Scientist: How does a binder grip a surface that mixes aromatic rings and prolines with charged side chains and exposed backbone? That is the problem at this site on a DUF427 domain-containing protein from Streptomyces.

The target sequence is: MYRATWNGQVIAESADIFSVDGYHSFPPDSVRRQYLVPGSTLSTCQWKGRASDFTLAVDGRENRDAAWCYAEPLPAAEPIRGYIAFWRGVRVQRVRGGVTRRC

The starting 92-residue minibinder is: GPNLPKSVTVTINGEKREVPLEKSSSGYLIARYRDDDIQVLATLSKDGKIIAVSLSFPDGDSVAIYYDTSDKRLKNYRIEDKNKRTVIVEKL

Predicted complex (target, then binder):
């Protein structure tokens, strides 16, 4: 189970992440979208394609372009289409197993 | 009609794993495999040919290979990682 936090809030949490190029990519439905606003495209990866960026907006603070996904990936990244990765001070941690948030 | 594979075999240093294929929203067939040592992603065309395979490692390194689907000599898709680990992806 991995968890992304910033400004004291959980942004995403999932057991089903994929770690690519040193970044943990979260399934789109595991991300709390209320914290994401559109950013700008800042990078292109040779094998994954063009990144679509997001700004995190949490409790009146912004972390500009602190998240990205490949909304229209090149074929090698098709399996992670729309998965969201974080950087720029967003803390991503493996959380201890055996705890289920489902009630 | 084509007899599309339902899974691929991922072989890591001789140890086989059967990984189910899912249809992506864009019409590809995809496989996602992960353990503590390696992640393997595979993308197949809508007619079941392997197009690309990527490996990702805990240290943050990754490699992706695009395959020339017109190369009739290919029987399986082999990748060696930086630690000389052999990863083979095959459709069955």
């Amino acid at each position: 189970m991995y968890r992304a936090t910033w400004n004291g809030q959980v942004i995403a949490e999932s057991a089903d992440i994929f770690s690519v190029d040193g970044y943990h990519s979260f399934p789109p439905d595991s991300v709390r979208r209320q914290y994401l606003v559109p950013g700008s495209t800042l990078s292109t990866c040779q094998w994954k394609g063009r990144a679509s960026d997001f700004t995190l907006a949490v409790d009146g603070r912004e972390n500009r372009d602190a998240a990205w996904c490949y909304a229209e990936p090149l074929p090698a990244a098709e399996p992670i289409r729309g998965y969201i990765a974080f950087w720029r001070g967003v803390r991503v941690q493996r959380v201890r197993g055996g705890v289920t948030r489902r009630c | 009609g084509p007899n599309l594979p339902k899974s691929v075999t991922v072989t890591i240093n001789g140890e086989k794993r059967e990984v189910p294929l899912e249809k992506s929203s864009s019409g590809y067939l995809i496989a996602r495999y992960r353990d503590d040592d390696i992640q393997v992603l595979a993308t197949l065309s809508k007619d079941g040919k392997i197009i690309a395979v990527s490996l990702s490692f805990p240290d943050g390194d990754s490699v992706a290979i695009y395959y020339d689907t017109s190369d009739k000599r290919l029987k399986n898709y082999r990748i060696e990682d930086k630690n000389k680990r052999t990863v083979i992806v095959e459709k069955l």

Colleague: It meets that surface mostly with its β-strands. Every structure and binding outcome here is computed, not measured. Each variant is built on the running best and compared with it.

Scientist: Binder Thr43 hydrogen-bonds to the backbone of target Pro75 and packs against Pro75 and Glu78. What does Thr43→Ser do to binding strength?

Colleague: Predicted strength decreases. Serine keeps the hydrogen bond but loses the packing, probably for lack of threonine's methyl group.

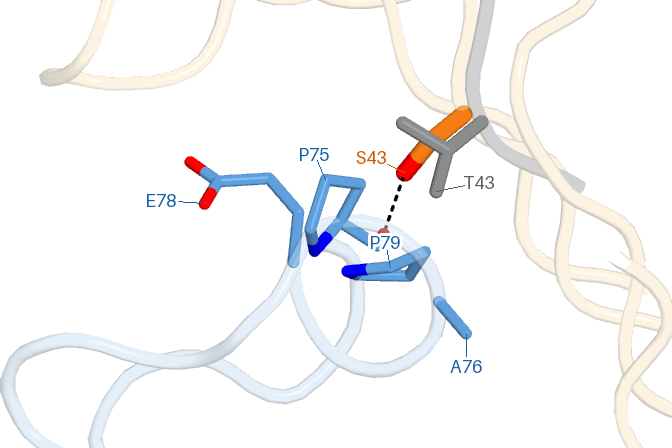
Thr43→Ser near target Pro75 and Glu78, with the old side chain gray, the new one orange and target residues blue. Each close-up shows one of several predicted models, with close polar atoms joined by dashes; a bond that most other predictions lack is treated as absent in the text.

Scientist: Binder Leu41 rests on target Phe18 and Pro79. If I introduce Leu41→Gln, does binding go down?

Colleague: Yes, it drops sharply in the prediction, and no reliable pose emerges. A polar amide is probably costly to bury between those nonpolar rings.

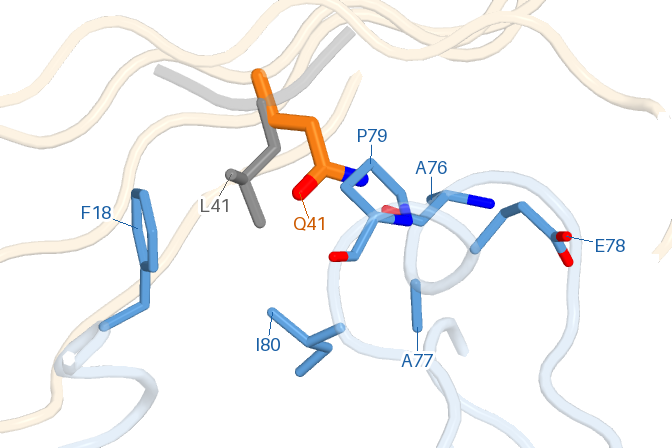
Leu41→Gln, overlaid on the earlier pose, near target Phe18 and Pro79.

Scientist: Binder Ser54 touches target Trp47, while Thr43 meets target Pro75 and Glu78. Does Thr43→Arg/Ser54→Phe help, hurt or do neither?

Colleague: It hurts predicted binding badly, leaving the placement uncertain. Both side chains grow considerably, so crowding is plausible, but either could be responsible.

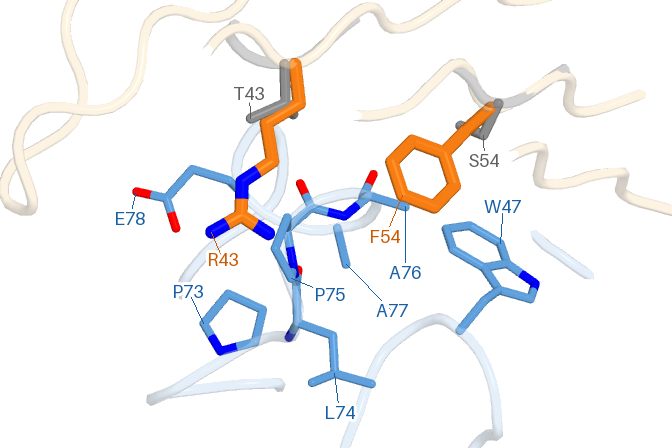
Thr43→Arg/Ser54→Phe, overlaid on the earlier pose, near target Trp47, Pro75 and Glu78.

Scientist: Binder Arg32 packs against target Phe18 and Pro79 and hydrogen-bonds to Pro79's backbone. Assume Arg32→Leu. Is binding predicted to drop?

Colleague: Yes, steeply, with no dependable pose. Leucine is shorter and its side chain cannot donate a hydrogen bond, so arginine's reach and polar tip probably matter.

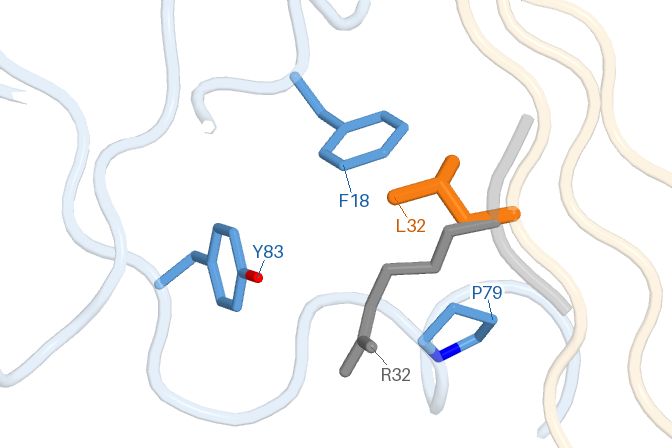
Arg32→Leu, overlaid on the earlier pose, near target Phe18, Pro79 and Tyr83.

Scientist: Binder Ser24 touches and hydrogen-bonds to target Glu78, and Ser54 meets target Trp47. Is Ser24→Ala/Ser54→Met enhancing, neutral or detrimental?

Colleague: About neutral for predicted affinity, so the starting design stays. Met54 spreads over target Phe18, Trp47, Ala76, Ala77 and Ile80. However, Ala24 cannot make the hydrogen bond, and binder Ser26 loses its bond to target Arg81. Gains and losses may cancel.

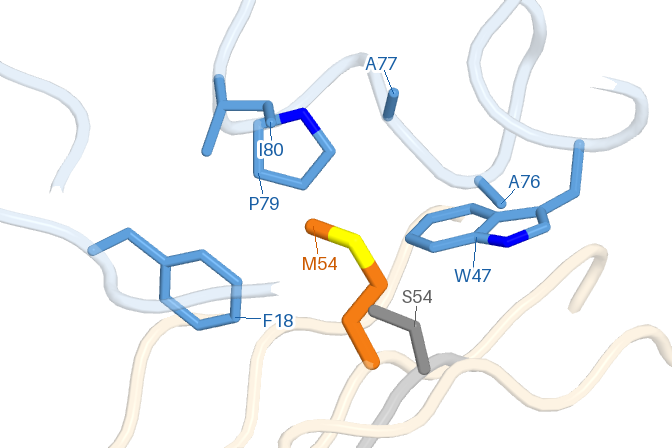
Ser54→Met near target Phe18, Trp47, Ala76 and Ile80.

Scientist: What is the impact of Ser54→Ala/Arg73→Thr? Binder Ser54 contacts target Trp47, while Arg73, in a binder loop, has no steady partner.

Colleague: Predicted binding strengthens, and this becomes the running best. Ala54 still touches Trp47, and Thr73 has no steady contact. Binder Leu41 now reaches target Ile80, and binder Arg32 gives up target Phe18 while bonding to Tyr83. Binder Arg34 loses its backbone bonds to target Ala15 and Ile17 but packs against Ile17. A nonpolar side chain may suit the tryptophan better, though neither change can be credited alone.

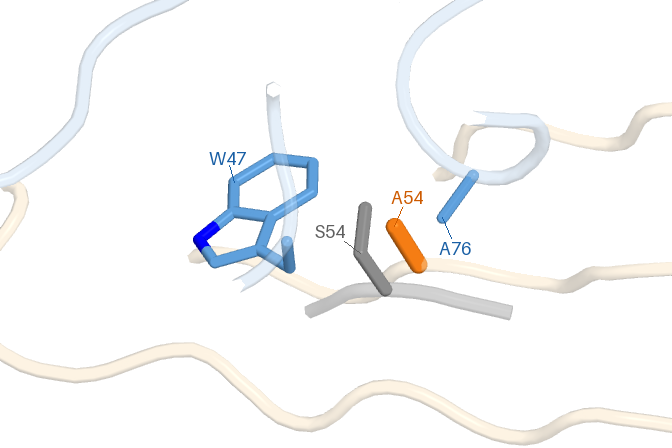
Ser54→Ala near target Trp47 and Ala76.

Scientist: Phe57, in another binder loop, makes no lasting target contact. If I introduce Phe57→Tyr, does binding go down?

Colleague: Yes, the predicted drop is large. Tyrosine only grazes target Ser19, so the contacts don't explain it.

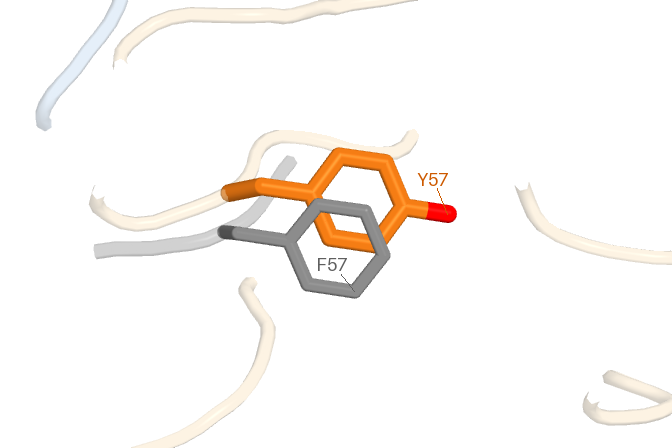
Phe57→Tyr, with no target residue close enough to be drawn.

Scientist: Binder Leu41 now lies against target Phe18, Pro79 and Ile80. How would you rate Leu41→Ile?

Colleague: It hurts greatly in the prediction, and the pose becomes uncertain. Isoleucine is just as nonpolar but branches closer to the backbone, which suggests that shape matters here.

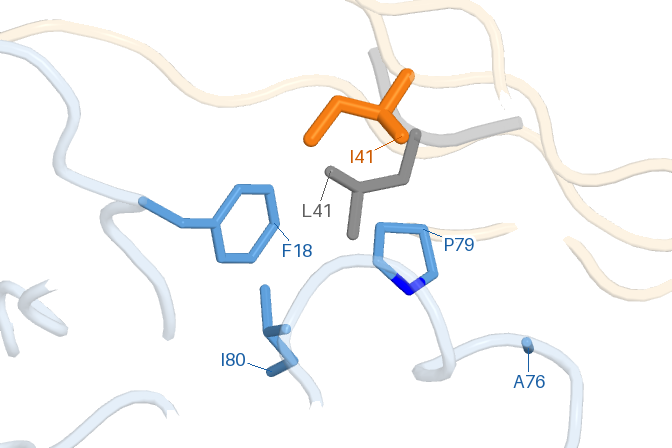
Leu41→Ile near target Phe18, Pro79 and Ile80.

Scientist: Binder Thr43 still contacts target Glu78 and bonds to Pro75's backbone, while binder Asp59 has no steady partner. With Thr43→Ile/Asp59→Met, is binding predicted to drop?

Colleague: Yes, by a lot, with no trustworthy pose. Isoleucine lacks the hydroxyl for that backbone bond, a plausible cause, though Met59 could contribute.

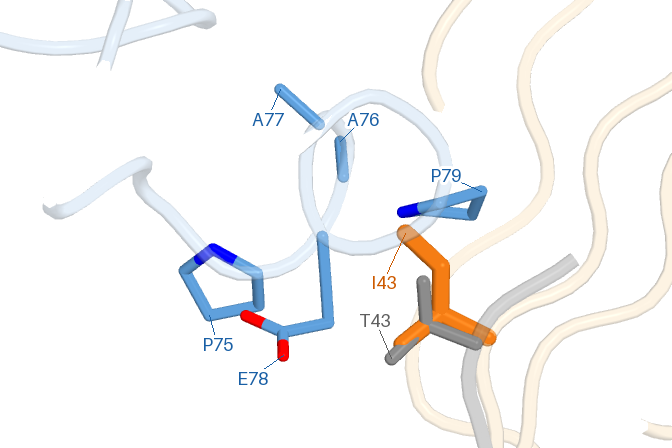
Thr43→Ile, overlaid on the earlier pose, near target Pro75 and Glu78.

Scientist: Binder Ala31 just brushes target Pro79, and Phe57 has no stable target contact. How would you classify Ala31→Arg/Phe57→Trp?

Colleague: Strongly detrimental to predicted affinity. The contacts hardly change and offer no explanation. Since Tyr57 also fares poorly, phenylalanine may support the binder's own structure, but Arg31 could share the blame.

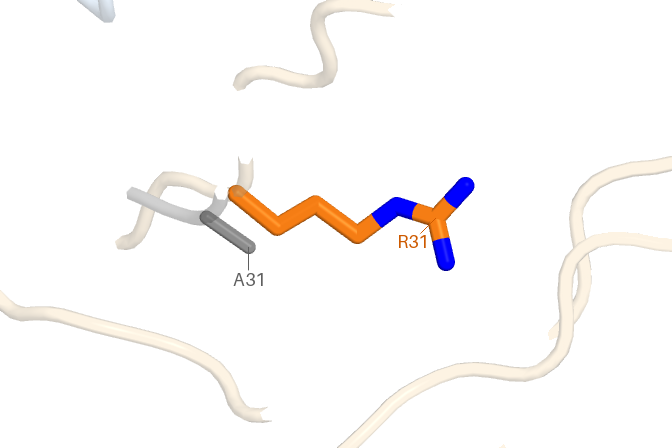
Ala31→Arg, with no target residue near enough to be drawn.

Scientist: What does Leu41→Val do to binding strength, given that leucine's contacts with target Phe18, Pro79 and Ile80?

Colleague: Predicted strength decreases sharply, with no settled pose. Valine branches early like isoleucine and is shorter, so it probably cannot fill leucine's space.

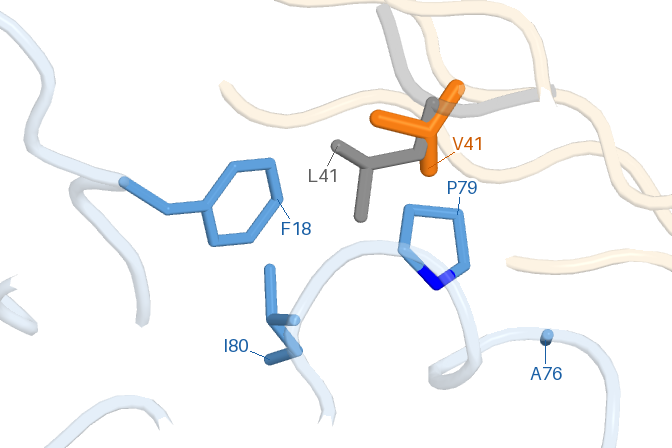
Leu41→Val near target Phe18, Pro79 and Ile80.

Scientist: Binder Tyr67 leans on target Ala76. If I introduce Tyr67→Lys, does binding go down?

Colleague: No, it holds roughly steady in the prediction, and the running best keeps tyrosine. Lysine makes no lasting contact, suggesting that the touch on Ala76 contributes little.

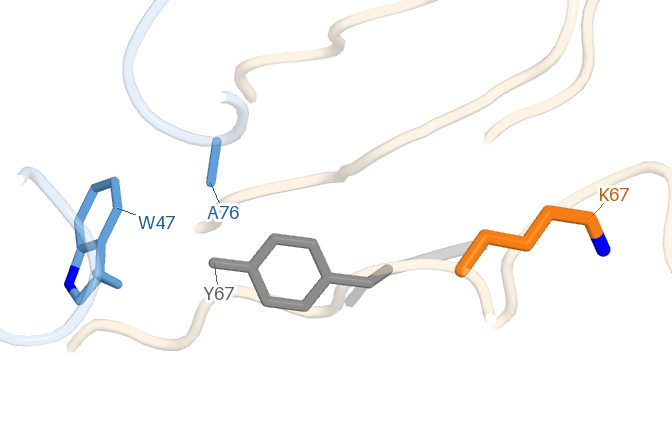
Tyr67→Lys near target Trp47 and Ala76.

Scientist: Binder Ser25 skims target Arg81, and Leu41 packs against target Phe18, Pro79 and Ile80. Does Ser25→Val/Leu41→Ile help, hurt or do neither?

Colleague: It hurts predicted binding severely, with no reliable placement. Ile41 does that by itself, so we learn little about Val25 except that it offers no rescue.

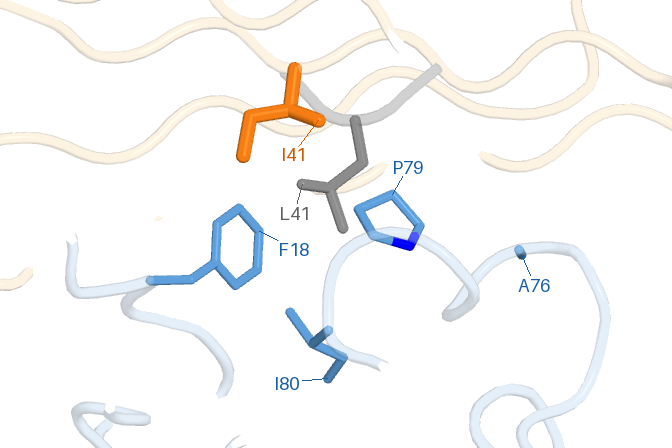
Leu41→Ile beside target Phe18, Ala76, Pro79 and Ile80.

Scientist: Binder Ala52 sits against target Pro75 and Ala76. Assume Ala52→Met. Is binding predicted to drop?

Colleague: Yes, heavily, and the pose is uncertain. If even a methyl group reaches the target here, there is probably no room for methionine.

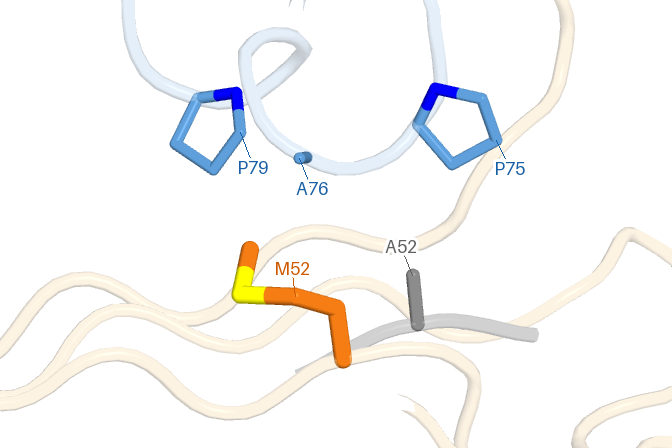
Ala52→Met near target Pro75, Ala76 and Pro79.

Scientist: Binder Arg32 now forms a salt bridge with target Asp16, packs against Pro79, and hydrogen-bonds to Tyr83 and Pro79's backbone. Where would you class Arg32→His?

Colleague: Detrimental to predicted affinity. Histidine gives up all those contacts and packs against target Phe18 instead. Short and mostly uncharged, it probably cannot link the same partners.

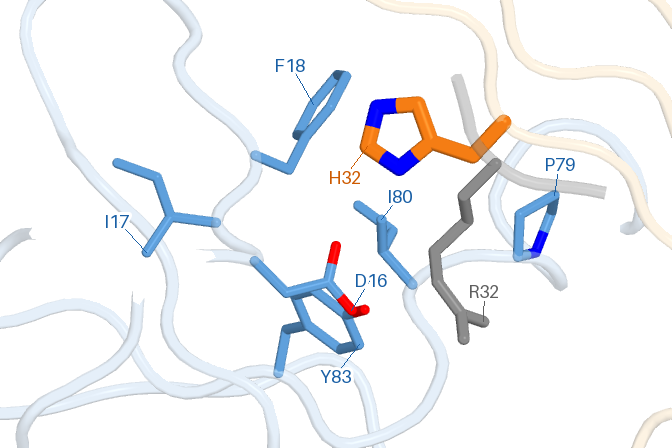
Arg32→His near target Asp16, Phe18, Pro79 and Tyr83.

Scientist: Binder Ser24 touches and bonds to target Glu78, while binder Arg34 packs against target Ile17 and bonds to Ser19. What is the impact of Ser24→His/Arg34→Phe?

Colleague: Predicted strength falls a long way. His24 keeps the Glu78 bond and touches target Pro79. Phe34 packs against target Ile17 and Phe18 but loses the Ser19 bond, and binder Ser26 loses its bond to target Arg81. The new packing may not repay those losses, though the two changes can't be separated.

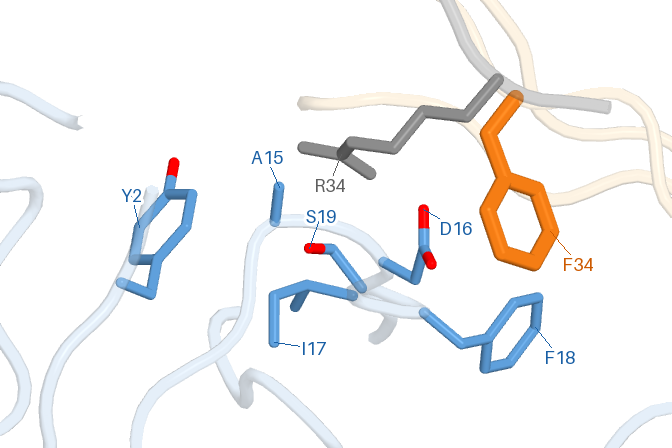
Arg34→Phe near target Ile17, Phe18 and Ser19.

Scientist: Binder Ile30 rests on target Glu78 and Pro79. If I introduce Ile30→Val, does binding go down?

Colleague: No, predicted binding goes up, and this becomes the running best. Valine keeps both contacts with one carbon fewer. It may fit more comfortably, but the contacts alone don't explain the gain.

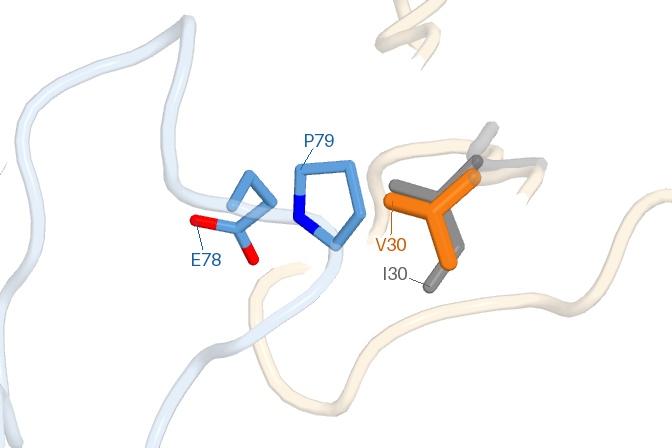
Ile30→Val near target Glu78 and Pro79.

Scientist: Which design comes out best overall?

Colleague: The one carrying Ile30→Val/Ser54→Ala/Arg73→Thr. It is predicted to bind far better than the starting design, with a confidently modelled interface.

Its sequence is: GPNLPKSVTVTINGEKREVPLEKSSSGYLVARYRDDDIQVLATLSKDGKIIAVALSFPDGDSVAIYYDTSDKTLKNYRIEDKNKRTVIVEKL

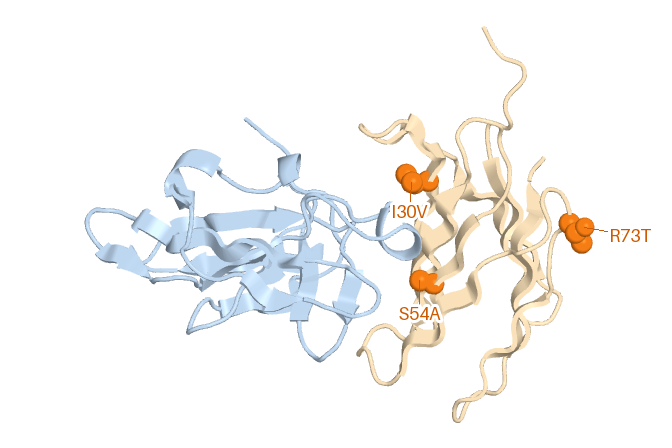
The final complex, with the target pale blue, the binder pale orange and side chains that differ from the start as orange spheres.

Scientist: So what does this target want from a binder?

Colleague: The predictions favor closely fitted nonpolar side chains bordered by polar contacts. At the center, binder Leu41 packs against target Phe18, Trp47, Pro79 and Ile80. Small binder residues suit its surroundings: Val30 on target Glu78 and Pro79, and Ala52 on target Pro75 and Ala76. Binder Ala54 meets target Trp47, although its benefit is never separated from that of Thr73.

Among the polar contacts, the predictions favor long, charged Arg32 to link target Asp16, Tyr83 and the Pro79 backbone. They also favor Thr43, whose hydroxyl bonds to the target's Pro75 backbone while the side chain packs against Glu78. The best design retains bonds from binder Ser24 and Ser26 to target Glu78, and from binder Arg34 and Gln39 to target Ser19, though none is tested alone.

In the binder, they argue against polar or β-branched residues at 41, bulk at 52, shorter replacements at 32, serine at 43 and tyrosine at 57.